The target is a Rieske domain-containing protein from Bacteroidota. The site combines a short C-terminal helix, rich in aromatic residues and lysines, with neighbouring loops and strands that carry several charged side chains.

Target sequence: MGSKKYAWHKVAVGAAELQWTPGEIAEVEVDGKKICVARWQDQWFGFAHSCPHAGAPMTDAYVSGGCQVVCPVHHLKFNLKNGGRDVNGEGYTLRTYPVEVREDGIYVGMEEAGKGFFSKWF

The starting design is a 69-residue, four-helix minibinder: QDFRKSPEFREALEFVRREFRDFRRRYRGIMSDDEILRRWVRENYPEFEDKLNSNERLWRMFKRLILNQ

Predicted structure:
């Protein structure tokens, strides 16, 4: 399959209503699922709430130069521009989600195939 | 009709199997596949967790599908 299909969920009207941590990360919720969002140079990125190494909450992470987020527990760095790959080559990947800033708000994309599996057959 | 034979079902199943396989790598040797699968549902598909956890027959069918058993 050449392209992914997304279900887009409005998570905020604008950046001002989000609760930004000192690390410049905000938490949003899509159908009970916690998702982190961050900004870098006018671009928005969504990523998993749990660090792939030890499950630490990524709301405790911080945005770093080069469009990375850094988990404070073991200092793993994940590049948000290449799909959350671990910068140090340790084999971890932080799951990312597309974010769109639209005229009426901020949207997070959730891949349809996964949700569709559960909603249609379970 | 038998939905499990549809291309749509098979595509969605392969997608979620791949997601779980990636998630499972993080916990290899740490907890059972059953425990990992329950954690995966809670973290990634929480809106379906209560239904799957409250029905052991449904859970077993779901687990067999995801683990390819």
């Amino acid at each position: 399959m050449g392209s992914k299909k997304y279900a887009w969920h409005k998570v905020a009207v604008g950046a001002a209503e989000l609760q930004w941590t000192p690390g410049e990360i905000a938490e949003v919720e899509v159908d009970g699922k916690k998702i982190c969002v961050a900004r870098w140079q006018d671009q928005w990125f969504g990523f998993a709430h749990s660090c792939p190494h030890a499950g630490a909450p990524m709301t405790d992470a911080y945005v770093s130069g080069g469009c990375q987020v850094v988990c404070p527990v073991h200092h793993l760095k994940f590049n948000l521009k290449n799909g959350g790959r671990d910068v140090n080559g340790e084999g971890y990947t932080l799951r990312t989600y597309p974010v769109e800033v639209r005229e009426d708000g901020i949207y997070v994309g959730m891949e349809e195939a996964g949700k569709g599996f559960f909603s249609k057959w379970f | 009709q038998d939905f499990r034979k549809s291309p749509e079902f098979r595509e969605a199943l392969e997608f979620v199997r791949r997601e779980f396989r990636d998630f499972r790598r993080r916990y290899r040797g740490i907890m059972s596949d059953d425990e990992i699968l329950r954690r995966w549902v809670r973290e990634n598909y929480p809106e379906f967790e209560d239904k799957l956890n409250s029905n052991e027959r449904l859970w077993r069918m779901f687990k067999r599908l995801i683990l390819n058993q």

Binder helices 1, 3 and 4 surround target F117, F118, W121 and F122, while helix 1 also reaches target P52 and R95. All structures and changes in binding described here are computed, not measured. Each design is compared with the reference, the best design up to that point, and mutations always refer to the binder.

The first design combines S6Y, W40Y and E43D, and is a much poorer predicted binder than the start. It has no reliable placement on the target. In the reference, W40 rests against target F118, while S6 and E43 only graze the surface. A smaller, more polar ring at 40 may cover F118 less well, but the mutations cannot be judged separately.

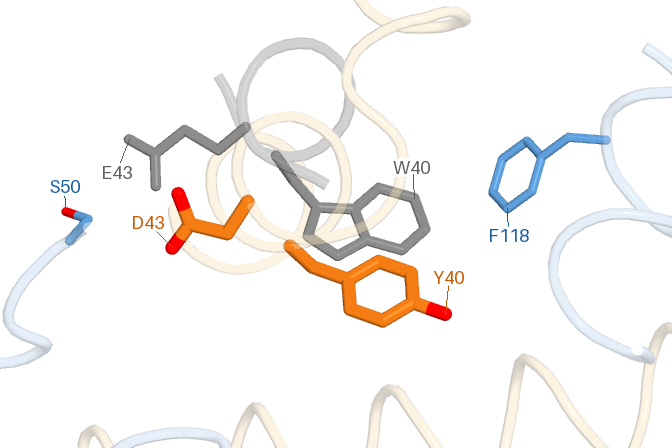
E43D and W40Y near target S50 and F118, with old side chains gray, new ones orange and target residues blue. Here and below, any dashes link polar atoms that lie close in one sampled model; only those that persist from model to model count as bonds in the text.

With A12Y, P46D and F48L, the binder is predicted to bind far more weakly. In the reference, A12 meets target F117, P46 lies against target G32 and K33, and F48 sits among target K115, F118 and S119. No trustworthy complex emerges to show whether the added bulk, the new charge or the lost ring matters most.

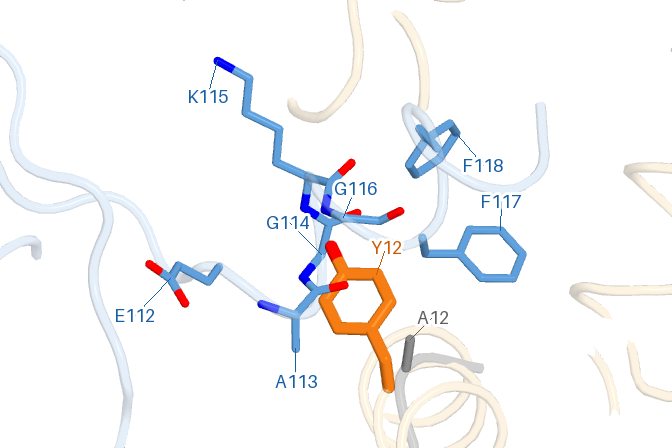
A12Y laid onto the earlier design's pose, beside target A113, G116 and F117.

E11Y, E47Y and K51I together underperform badly in silico, leaving the binding mode unresolved. E11 has no steady partner, but E47 forms a salt bridge with target K115 and K51 hydrogen-bonds to the backbone of target F122. Neither replacement can keep its predecessor's interaction, which may contribute.

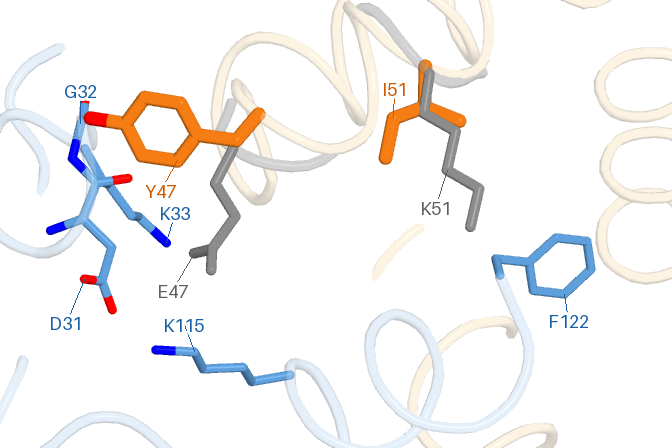
E47Y and K51I laid onto the earlier design's pose, near target D31, K115 and F122.

F48M alone gives a far poorer predicted binder. The phenylalanine in helix 3 fits against target K115, F118 and S119, whereas the methionine variant finds no dependable position. Methionine is hydrophobic but flexible, so the result suggests that this spot needs the broad, rigid face of a ring.

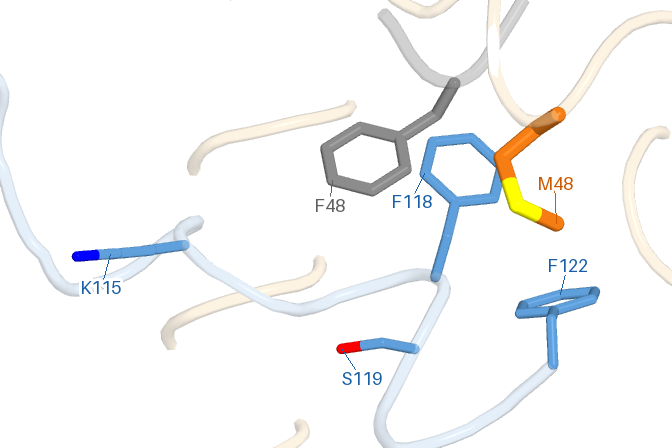
F48M beside target K115, F118, S119 and F122.

The design carrying F3L, K51D and L65H is predicted to bind more weakly. L3 loses the contact that F3 has with target W121. D51 still touches target F122 but gives up the backbone hydrogen bond, and H65 in helix 4 meets W121 instead of F122. Some new contacts form around these target rings, but binder N44 loses its hydrogen bond to target K33. The lost polar interactions plausibly outweigh the gains.

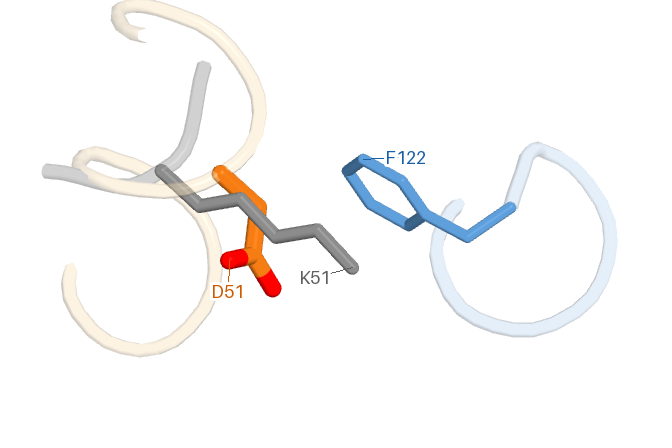
K51D next to target F122.

On its own, F48L underperforms by a wide margin in silico, with no credible docked structure. Leucine, like methionine, appears unable to replace the ring against target K115 and F118. This mutation would be enough to account for the earlier result with A12Y and P46D, though it does not clear those two.

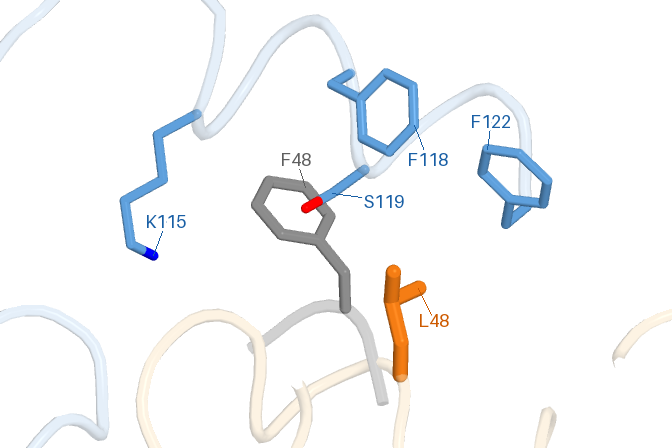
F48L with target K115, F118, S119 and F122.

Combining V16E, R26I and E47K makes a much poorer predicted binder whose position is uncertain. V16E puts a charge where valine touches target G114 and F117, R26I shortens the side chain lying on target P52, and E47K turns the salt bridge with target K115 into a potential repulsion. Any of these could be costly.

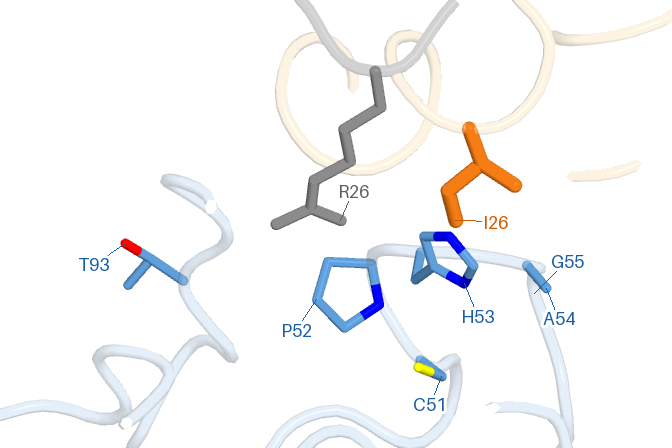
R26I near target C51, P52 and H53.

A12L is predicted to bind more tightly and becomes the reference. Alanine in helix 1 reaches only target F117, while leucine also contacts target A113 and G116, probably filling spare room along the target helix. Elsewhere, binder F48 picks up target F122 and binder L52 picks up target W121, although K51 loses its backbone hydrogen bond to the target.

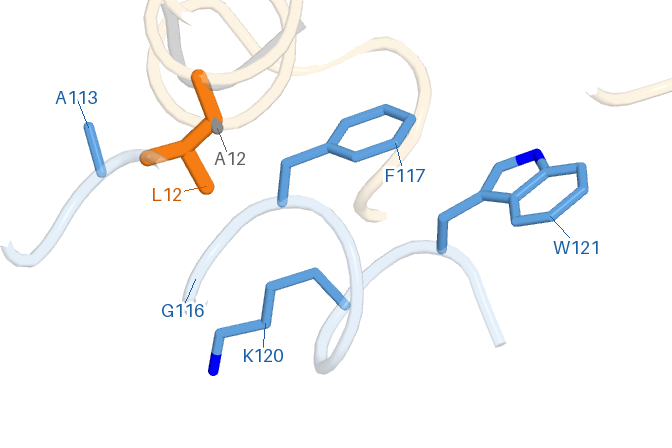
A12L among target A113, G116, F117, K120 and W121.

Next comes E43R, a far poorer predicted binder. In the current reference, E43 in helix 2 hydrogen-bonds to target S50; with arginine, the complex cannot be modelled reliably. The longer, positive side chain presumably cannot reproduce that bond and may be unwelcome near target K33.

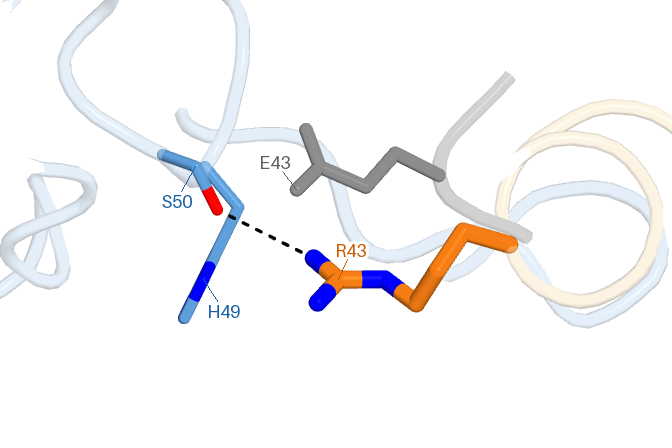
E43R beside target H49 and S50.

R26Q, D34E and E47I together outperform the reference in silico, and all are carried forward. Q26 keeps the contact with target P52, and position 34 stays off the interface. I47 gives up the salt bridge to target K115 but touches target D31 without placing a negative charge beside it. Binder E19 also no longer sits close to the like-charged target E111. Relief of repulsion may explain the gain, though no mutation is isolated.

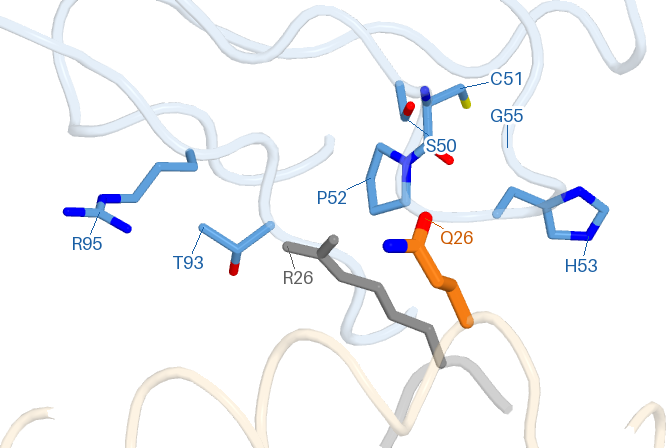
R26Q near target S50, P52, H53 and R95.

M61R leaves predicted binding essentially unchanged and is not kept. Both methionine and arginine only brush target W121, so this helix 4 position seems peripheral enough to accept a charge.

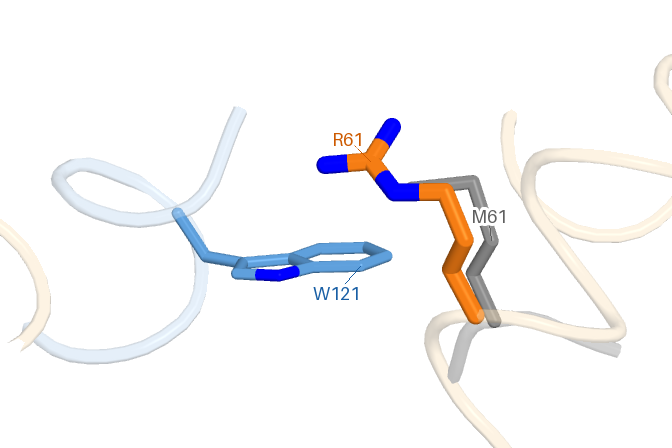
M61R beside target W121.

With L12H, the design is predicted to bind much more weakly and has no well-defined pose. The reference leucine nestles against target A113, G116, F117 and K120. A flat, polar imidazole is probably a poor match for that largely nonpolar surface.

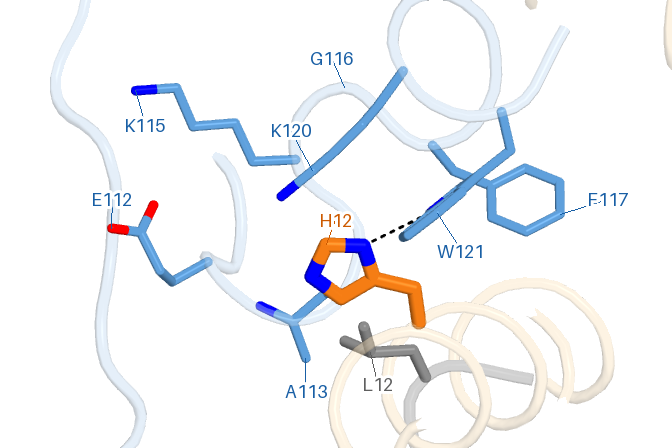
L12H near target A113, G116, F117 and K120.

F3L, F9E and V16R produce a much poorer predicted binder, with no convincing arrangement of the chains. In the reference, F3 touches target K120, F9 lies against target F117, K120 and W121, and V16 against target G114 and F117. Putting charges on the hydrophobic face of helix 1 is a likely cause, but the individual effects are unknown.

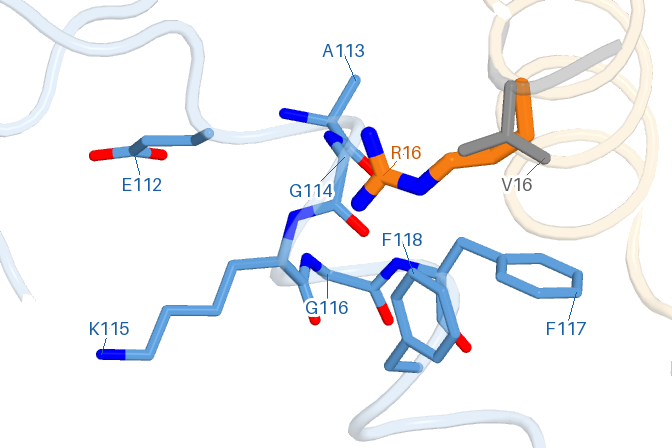
V16R laid onto the earlier design's pose, near target G114, F117 and F118.

The design with L12A, Q26R and Y45R underperforms severely in silico. The binder shifts on the target, and A12 no longer reaches target G116 or K120. R26 gains hydrogen bonds to target S50 and the backbone of target C51. In the loop before helix 3, R45 keeps the tyrosine's contact with target F118 but loses target G114 and approaches the like-charged target K33. The new hydrogen bonds apparently do not make up for the lost packing and added repulsion.

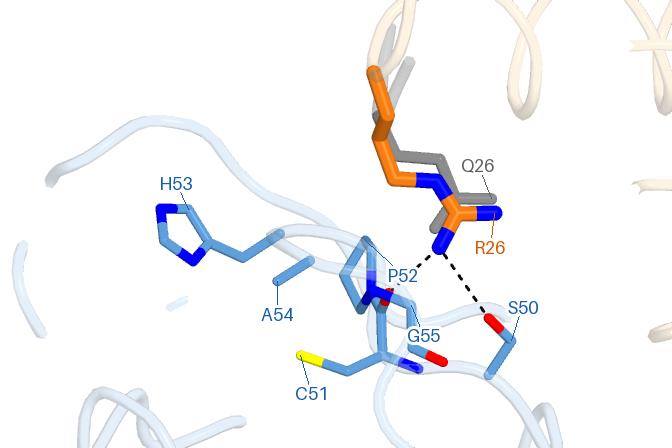
Q26R with target S50, C51, P52 and H53.

E19Q is predicted to bind more weakly. Glutamate forms a salt bridge with target R95, whereas glutamine hardly reaches it, and binder V16 also loses contact with target G114. Since the two side chains are similar in size, the negative charge is probably what matters.

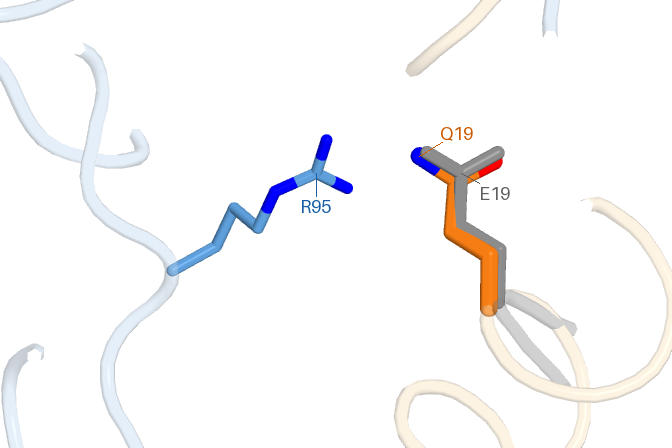
E19Q next to target R95.

F3E, F15Y and M61R yield a better predicted binder, which becomes the reference. In the N-terminal loop, E3 replaces a nonpolar contact with target K120 by a salt bridge. Y15 keeps the ring against target E111, A113 and G114, and its hydroxyl adds hydrogen bonds to target R95 and E111. R61 still only skims target W121. As M61R is neutral alone, the gain probably comes from one or both of the others.

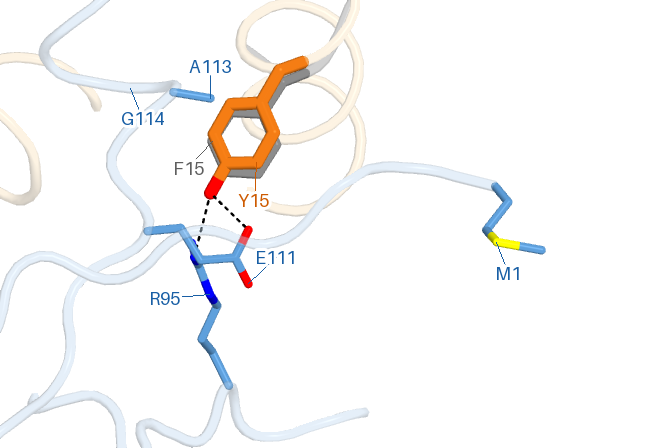
F15Y among target R95, E111, A113 and G114.

With E8R, P46E and L58P, the binder is predicted to bind far more weakly and cannot be placed with confidence. E8R reverses the charge that pairs with target K120, and P46E replaces the proline lying against target G32 and K33. L58P removes a leucine touching target W121 and F122 and may distort helix 4. Their shares of the loss cannot be separated.

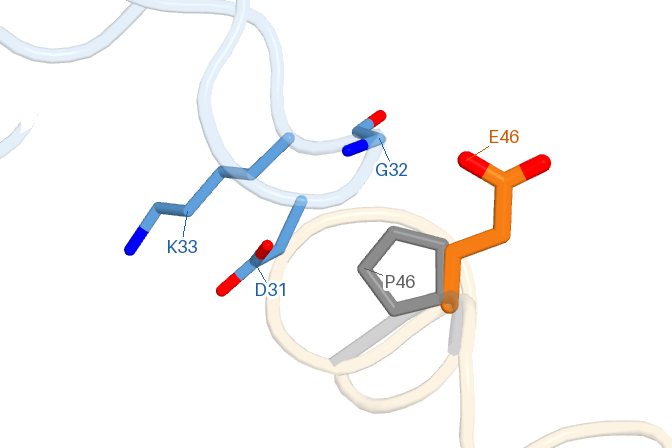
P46E laid onto the earlier design's pose, beside target D31, G32 and K33.

F48I is a much poorer predicted binder, and its binding mode is undetermined. The reference ring now contacts target K115, F118 and F122. Isoleucine fares like leucine and methionine, reinforcing the inference that hydrophobicity without the aromatic shape is insufficient here.

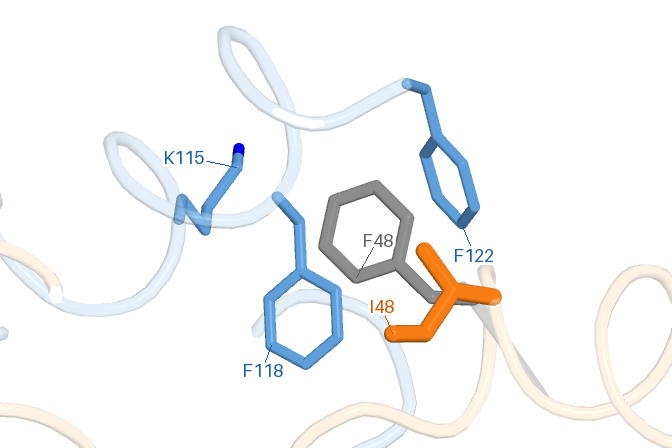
F48I laid onto the earlier design's pose, with target K115, F118 and F122.

L12W underperforms heavily in silico, giving no reliable complex. The indole is probably too large for the space that leucine occupies against target A113, G116, F117 and K120. Taken with alanine and histidine, it points to a medium-sized aliphatic side chain as the best fit.

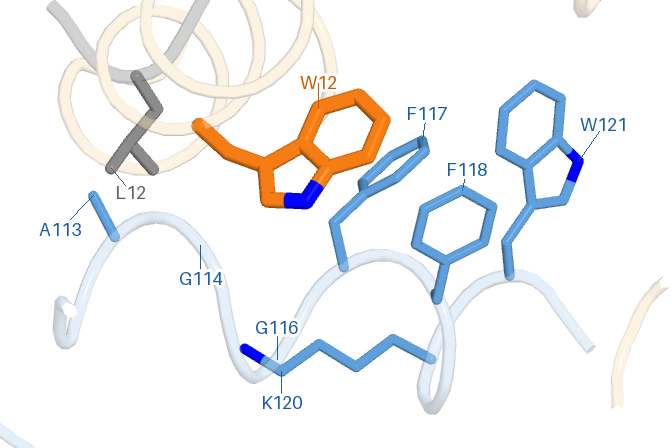
L12W near target A113, G116, F117 and K120.

The best design overall carries F3E, A12L, F15Y, R26Q, D34E, E47I and M61R. It is predicted to bind far more tightly than the start, with a confidently modelled interface.

Final sequence: QDERKSPEFRELLEYVRREFRDFRRQYRGIMSDEEILRRWVRENYPIFEDKLNSNERLWRRFKRLILNQ

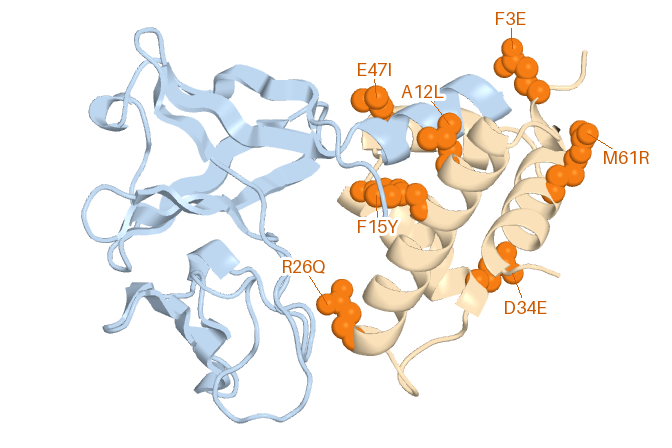
The final complex, with the target pale blue, the binder pale orange and side chains that differ from the start as orange spheres.

For this target, the predictions favor a hydrophobic cradle around its F117, F118, W121 and F122. The clearest preferences on the binder are phenylalanine at 48 and leucine at 12. Binder F9, L13, V16, Y45, L52, L58, F62, L65 and I66 complete the cradle, though none is tested alone.

At the rim, the predictions favor glutamate at binder position 19 for target R95 and at 43 for target S50. Less directly, they support acids at 3 and 8 facing target K120, tyrosine at 15 between target R95 and E111, and isoleucine at 47 beside target D31. Position 61 tolerates either methionine or arginine. The changes to avoid are aliphatic replacements at 48, rings at 12, neutralizing 19 and arginine at 43. Designs that put charges into the cradle or positive residues near the target's lysines also fare poorly in silico, although that evidence comes mostly from combined mutations.